Designing a minibinder against a Sphingomonadaceae peptidase C39-like domain

A loop tryptophan is the landmark of this site on a peptidase C39-like domain-containing protein from Sphingomonadaceae. Around it lie a second tryptophan, a histidine, tyrosines and loops rich in small residues, all facing a helical minibinder of 72 residues. The structures are models, and every effect on binding is computed from how a predicted interface is rated, not measured.

Target sequence: MAIGVQRRIPLPNLRLPGTLSPPGASVVPYVSQSETNWCWAACGEMIMQPRGIGQTQCSLASAQFALTCCPSPGAPNGCNKGCWPDLCYPSHGLPTKRTTSQLSQPFVSSELAKGRPVQVCYQWAGSRSTHVALIVDEYPNGDFEVHDPWSGYGRGRRQFSQIQAAYGLGTWIQSFTF

Starting binder: QEYLSEESLAKELQALRNSGMSEEDFKLVLKILKKKSPEEALLFVPAVHFAVAHMDEGDEEKFRKALKKLAQ

A model of the two together, with the target as the first chain:
């Protein structure tokens, strides 16, 4: 049978009965990254906005690299660079703690219960490249709502094991908390 | 507006193929996907695309070895 025909795992754009929305809808907004190396900047915007820190991903990059990176997309090539959250968020008033491991599921739940997202850092198998995304809420069944700024992902429900295994291609190697 | 469908997977696979990935590596990805549900594939393929888009020079062989291991 056609697996892909309209069977329902509907996501945020269409809210029918049975759509997957987290309870208590997180205050963390969703933005996708505007440049290929701006996962840190998009996450920074998502974390900072609810706290009244008026940074955008392009303004964070502008400050970090001392360039004019707004508007985005279309920023100069010198803007399209990564930055570690614990090095680049604190100067904007967002204290950031780095842990050089994944975190336990109960610890993640505890952070979310306090209204704090958890930022995960994936490393892909066979690669030195890393990616960051945010765990922003928890479903009653123990799955989590993830805001992933990479264009192929968006936001949605992930099992904790999917996060731990970086969707089957890698490992959750580091974490950032606020 | 994110539906899991064969059309969505096909679009992600085409994007991956257009990323400059070698045909050998792409065949490894297809072999890995035979072991995955559609939902797992939709999470896995964009991760591969990300990794390819950010791959450092000299890491291609290590990445291929990782794909071969996953394909077993």
């Amino acid at each position: 049978m056609a697996i892909g025909v309209q069977r329902r795992i509907p996501l945020p754009n269409l809210r029918l009965p049975g759509t997957l929305s987290p309870p208590g809808a997180s205050v963390v907004p969703y933005v996708s990254q505007s440049e290929t190396n701006w996962c840190w900047a998009a996450c920074g915007e998502m974390i900072m906005q609810p706290r009244g820190i008026g940074q955008t991903q392009c303004s964070l990059a502008s400050a970090q690299f001392a360039l004019t990176c707004c508007p985005s997309p279309g920023a100069p090539n010198g803007c399209n660079k990564g930055c570690w959250p614990d090095l680049c968020y604190p100067s904007h008033g967002l204290p950031t703690k780095r842990t050089t491991s994944q975190l336990s599921q109960p610890f993640v739940s505890s952070e979310l219960a306090k209204g704090r997202p958890v930022q995960v850092c994936y490393q892909w198998a066979g690669s030195r490249s890393t990616h960051v995304a945010l765990i922003v809420d928890e479903y009653p069944n123990g799955d989590f709502e993830v805001h992933d700024p990479w264009s192929g992902y968006g936001r949605g429900r992930r099992q904790f094991s999917q996060i731990q295994a970086a969707y089957g291609l890698g490992t959750w190697i580091q974490s950032f908390t606020f | 507006q994110e539906y899991l469908s064969e059309e969505s997977l096909a679009k992600e696979l085409q994007a991956l193929r257009n990323s400059g990935m070698s045909e050998e590596d792409f065949k490894l990805v297809l072999k890995i996907l035979k072991k995955k549900s559609p939902e797992e594939a939709l999470l896995f393929v964009p991760a591969v695309h990300f990794a390819v888009a950010h791959m450092d020079e000299g890491d291609e062989e290590k990445f291929r070895k990782a794909l071969k291991k996953l394909a077993q």

The binder's third helix lies against the target's Trp150, Trp124 and Tyr153, while its fourth runs past the target's Ala125, Gly126 and Leu169. Each variant is compared with the template, the best design so far, which is initially the starting binder. All swaps are in the binder.

Swapping alanine 66 to histidine, in the fourth helix, is expected to give a much weaker binder. Both side chains touch the target's Ala125, but the pose moves and the binder's His54 loses its hydrogen bond to the target's Asn37. The ring may need more room than this spot offers.

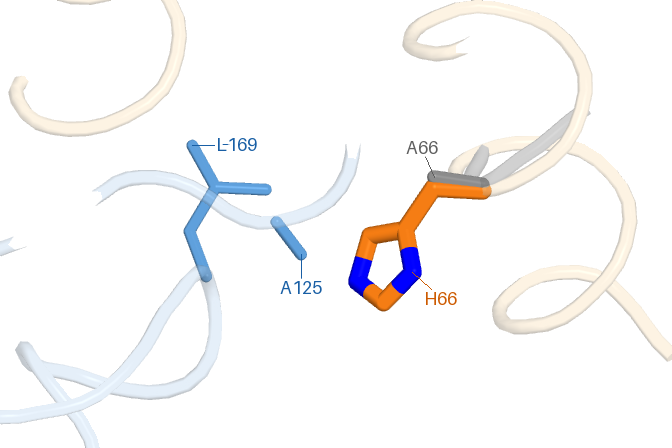
Alanine 66 to histidine near the target's Ala125 and Leu169, with the old side chain gray, the new one orange and target residues blue. The close-ups each come from a single predicted structure, whose polar contacts are dashed; a bond that most other predictions lack is treated as absent in the text.

With phenylalanine 63 to isoleucine, on the same helix, predicted binding is far weaker. The phenylalanine rests on the target's Leu169, whereas the variant has no reliable placement. A branched side chain perhaps cannot replace the flat ring, though both are hydrophobic.

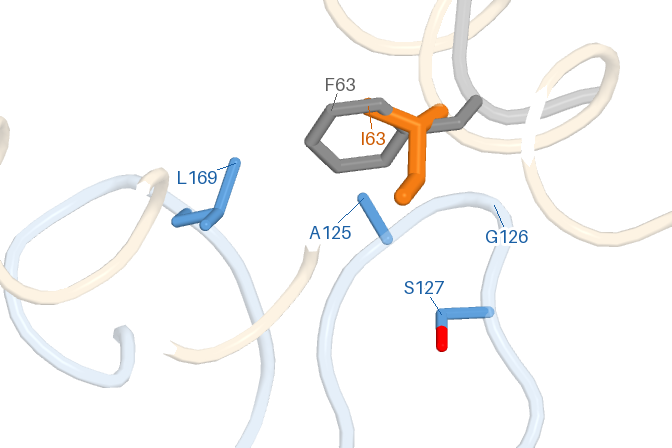
Phenylalanine 63 to isoleucine beside the target's Ala125, Gly126, Ser127 and Leu169.

Histidine 49 to phenylalanine, in the third helix, is also expected to make a much weaker binder. The histidine lies against the target's Trp150, and after the swap the docking becomes uncertain. Its smaller size or polarity may matter, but the contacts do not say which.

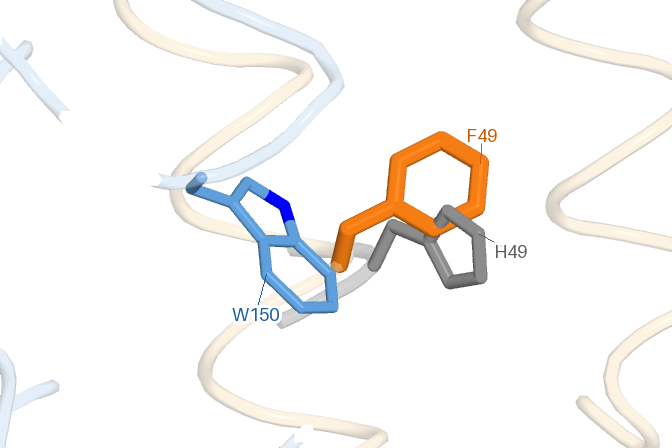
Histidine 49 to phenylalanine next to the target's Trp150.

Changing alanine 66 to methionine weakens predicted binding sharply. Methionine keeps the contact with the target's Ala125 and reaches Leu169, but the binder shifts and its Phe63 leaves that leucine. As with histidine, extra bulk here seems to disturb contacts elsewhere.

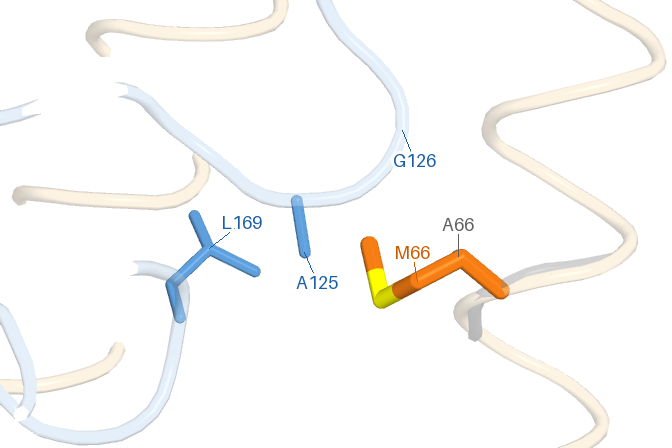
Alanine 66 to methionine among the target's Ala125, Gly126 and Leu169.

The variant with phenylalanine 44 to tyrosine is expected to be a far weaker binder. The original ring, in the third helix, covers the target's Gly168 and Leu169; with tyrosine, no dependable pose emerges. The added hydroxyl may be too bulky or polar for this patch.

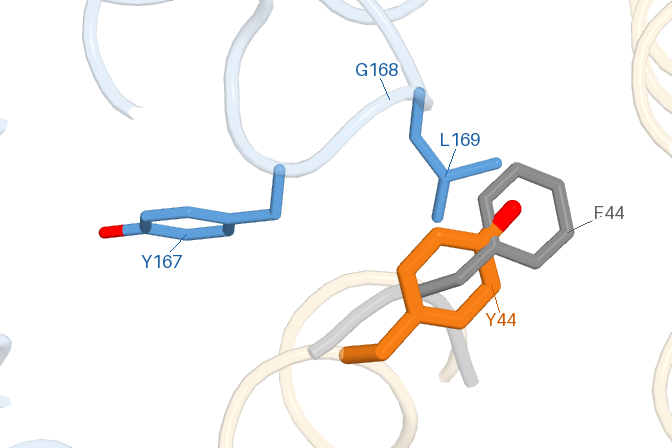
Phenylalanine 44 to tyrosine by the target's Tyr167, Gly168 and Leu169.

Together, serine 5 to glutamate, proline 46 to asparagine and alanine 66 to asparagine yield what is expected to be a much weaker binder. Ser5, in a loop, has no consistent target contact. Pro46, in the third helix, sits against the target's Gly152 and Tyr153 and hydrogen-bonds through its backbone to Trp150, while Ala66 touches the target's Ala125. The variant cannot be placed with confidence, and no single swap can be blamed.

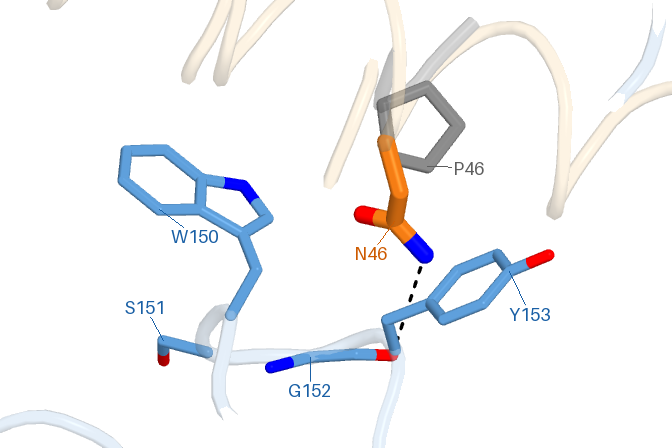
Proline 46 to asparagine near the target's Trp150, Ser151, Gly152 and Tyr153.

For phenylalanine 44 to alanine, the prediction is again far weaker binding. The ring that covers the target's Gly168 and Leu169 is gone, and the pose is unresolved. With the tyrosine result, this suggests a need for a large, nonpolar side chain that fits closely.

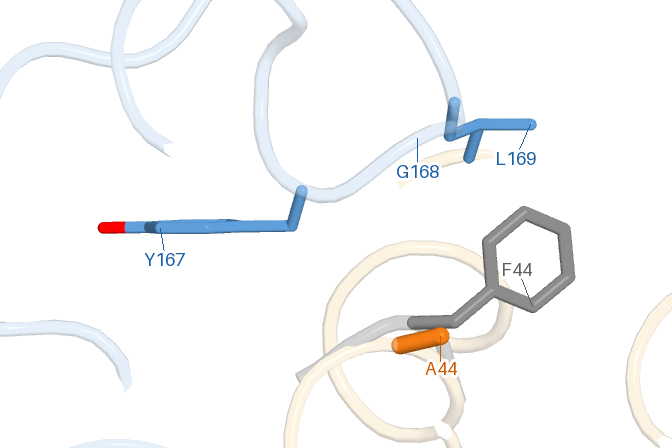
Phenylalanine 44 to alanine by the target's Tyr167, Gly168 and Leu169.

Lysine 62 to serine, in the fourth helix, is expected to make a stronger binder. Lysine only leans on the target's Gly126, whereas serine also hydrogen-bonds to its backbone, which a short polar side chain is well suited to reach. The pose adjusts, and the binder's Glu2 gains a salt bridge and backbone hydrogen bond with the target's Arg155, although the binder's His54 loses its bond to the target's Asn37. This variant becomes the template.

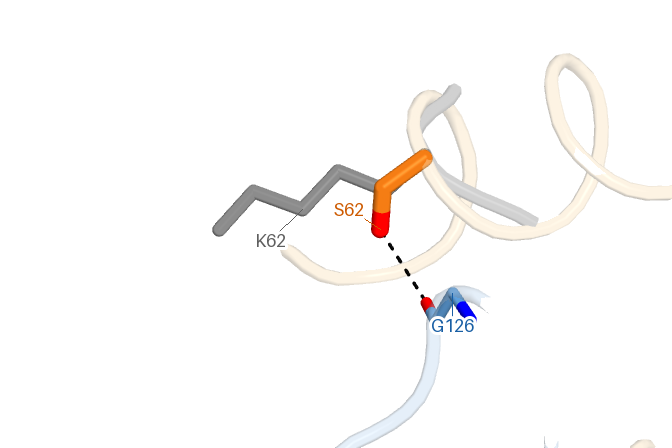
Lysine 62 to serine at the target's Gly126.

Glutamate 57 to tyrosine, in the loop between the third and fourth helices, gives a design expected to bind more weakly. The glutamate's backbone hydrogen-bonds to the target's Arg128, but tyrosine finds no lasting contact. The binder's Glu2 also loses its salt bridge to the target's Arg155. Removing a negative charge near Arg128 may contribute.

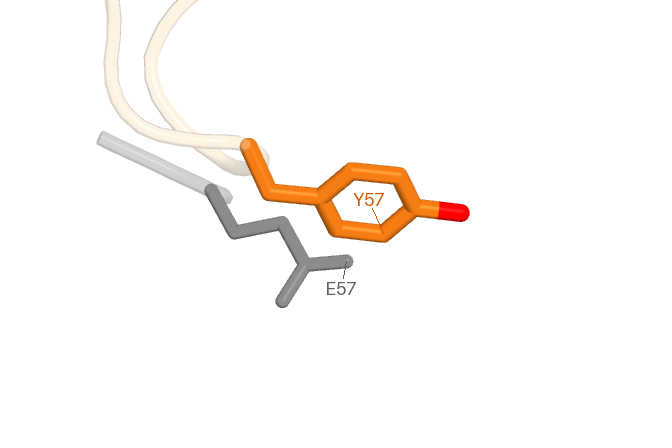
Glutamate 57 to tyrosine, with no target residue close enough to draw.

A swap of histidine 54 to serine, in the third helix, is expected to leave a much weaker binder. Histidine contacts the target's Thr36 and Trp150 and hydrogen-bonds to the Thr36 backbone. Serine instead bonds through its own backbone to the target's Ser129, and as the pose moves, the binder's Pro46 loses its bond to the target's Trp150. Serine is probably too short to span the gap that the ring fills.

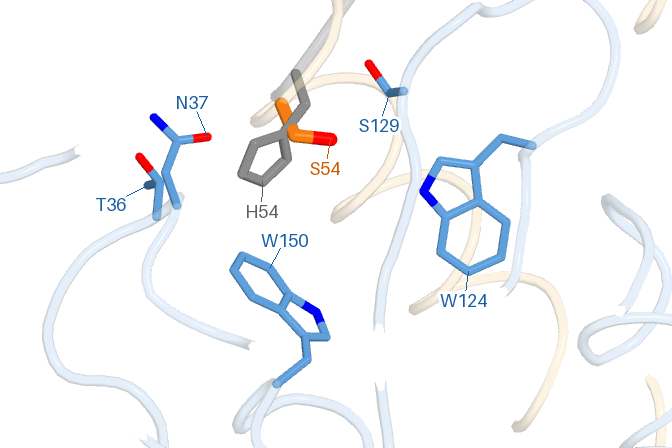
Histidine 54 to serine amid the target's Thr36, Asn37, Trp124, Ser129 and Trp150.

Combining phenylalanine 50 to histidine, aspartate 56 to proline and leucine 70 to lysine produces what is expected to be a stronger binder. In the third helix, His50 keeps phenylalanine's packing against the target's Trp124, His131 and Trp150, gives up Thr130, and adds hydrogen bonds to Trp124 and His131. A polar ring plausibly suits these neighbors, whose own rings contain nitrogen.

In the following loop, Pro56 settles against the target's Arg128 and Ser129, which the template's aspartate only grazes. In the fourth helix, Lys70 lies along the target's Leu169 and bonds to the Gly168 backbone, where leucine makes only glancing contact. The pose shifts and the binder's Glu2 leaves the target's Arg155. No swap can be credited alone, and all three enter the template.

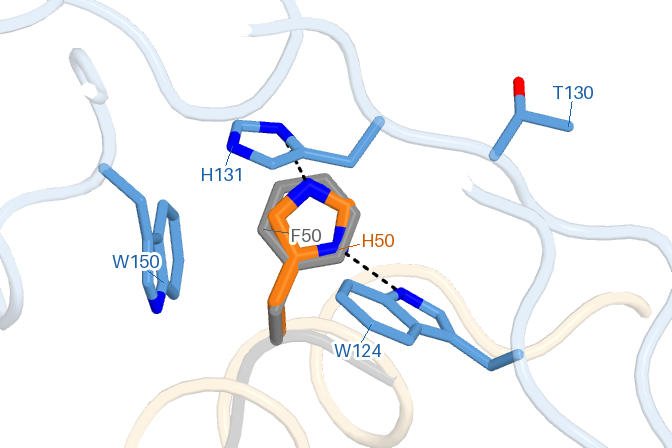
Phenylalanine 50 to histidine among the target's Trp124, Thr130, His131 and Trp150.

Histidine 54 to aspartate lowers predicted binding. In this template the histidine packs against the target's Thr36 and Trp150 and hydrogen-bonds to Thr36 and Asn37, while aspartate merely brushes Thr36, Asn37 and Ser129. The binder moves, and its Leu43 and Pro46 lose their backbone bonds to the target's Tyr153 and Trp150. As with serine, polarity without the ring appears insufficient.

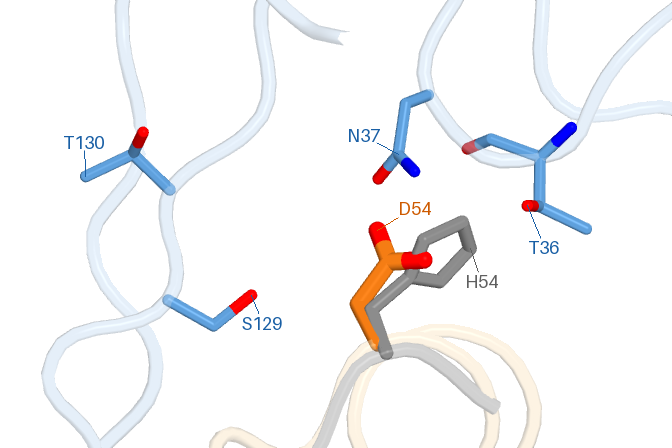
Histidine 54 to aspartate near the target's Thr36, Asn37, Ser129 and Thr130.

With serine 22 to glutamine, valine 48 to alanine and aspartate 59 to glutamate, expected binding is about unchanged. Loop position 22 has no stable target contact either way, and Ala48, in the third helix, retains little of valine's contact with the target's Leu169. Glu59, in the fourth helix, preserves aspartate's hydrogen bonds to the target's Ser127 and Arg128 and the salt bridge to that arginine. The shifted pose loosens packing at the binder's His54 and Pro56. The swaps could be individually neutral or offset one another, and the template stays.

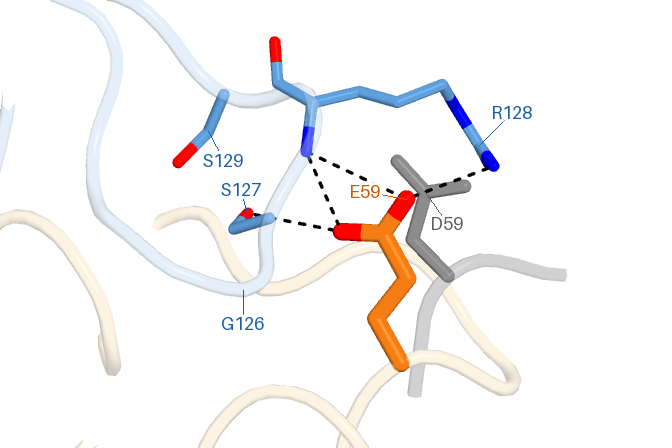
Aspartate 59 to glutamate beside the target's Gly126, Ser127, Arg128 and Ser129.

A variant carrying proline 46 to alanine, aspartate 59 to glutamate and alanine 66 to valine is expected to be a far weaker binder. Ala46 keeps the backbone bond to the target's Trp150 but loses proline's packing on Gly152 and Tyr153. Glu59 keeps its hydrogen bonds but lacks the salt bridge to the target's Arg128, and Val66 still touches the target's Ala125. The binder's Leu43 also loses its bond to the target's Tyr153. Since Glu59 is tolerated in the preceding combination, positions 46 and 66 are likelier causes, though neither is isolated.

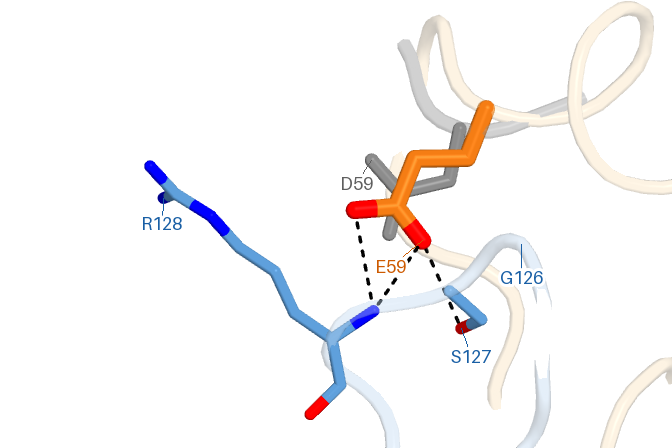
Aspartate 59 to glutamate beside the target's Gly126, Ser127 and Arg128.

Alanine 53 to methionine, in the third helix, leaves predicted binding much as it is. Methionine packs against the target's Trp150, which alanine scarcely reaches, and the pose shifts. The added contact brings no evident benefit, so the swap is not kept.

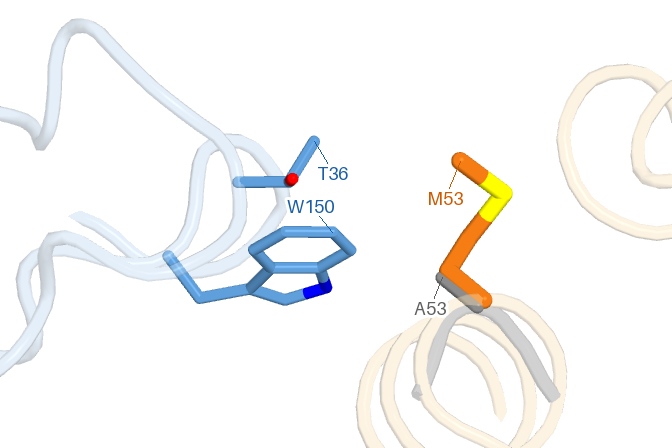
Alanine 53 to methionine near the target's Thr36 and Trp150.

The best design overall carries phenylalanine 50 to histidine, aspartate 56 to proline, lysine 62 to serine and leucine 70 to lysine. Its interface is confidently modelled, and it is expected to be a much stronger binder than the starting design.

Final binder: QEYLSEESLAKELQALRNSGMSEEDFKLVLKILKKKSPEEALLFVPAVHHAVAHMPEGDEESFRKALKKKAQ

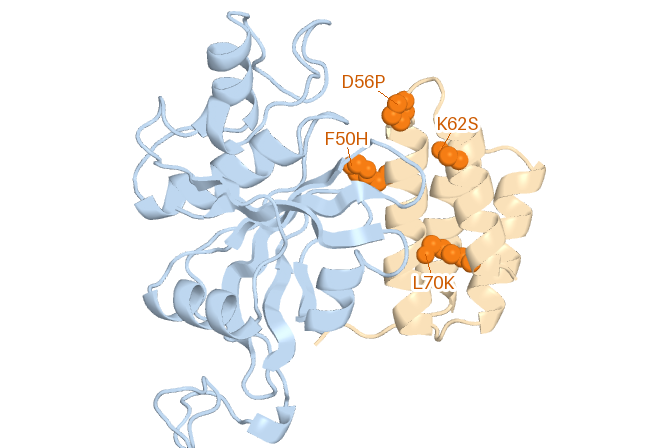
The final complex, with the target pale blue, the binder pale orange and side chains that differ from the start as orange spheres.

The predictions favor a third helix that presents histidines at 49 and 54 to the target's Trp150, with His54 also bonding to the target's Thr36 and Asn37. They favor phenylalanines at binder positions 44 and 63 against the target's Leu169. Leu43 and Pro46 pack against the target's Tyr153 in the best design, although neither is tested alone. Along the target's loop from Ala125 to Ser129, the preferred binder has a small alanine at 66, a hydrogen-bonding serine at 62, and acidic residues at 57 and 59 near the target's Arg128. His50, Pro56 and Lys70 are supported as a set.

The predictions argue against enlarging position 66, replacing His54 with a short polar residue, or putting tyrosine at 57. Even conservative swaps at 44, 49 and 63 cost a dependable pose, so these positions appear to need a particular side chain, with general resemblance not enough.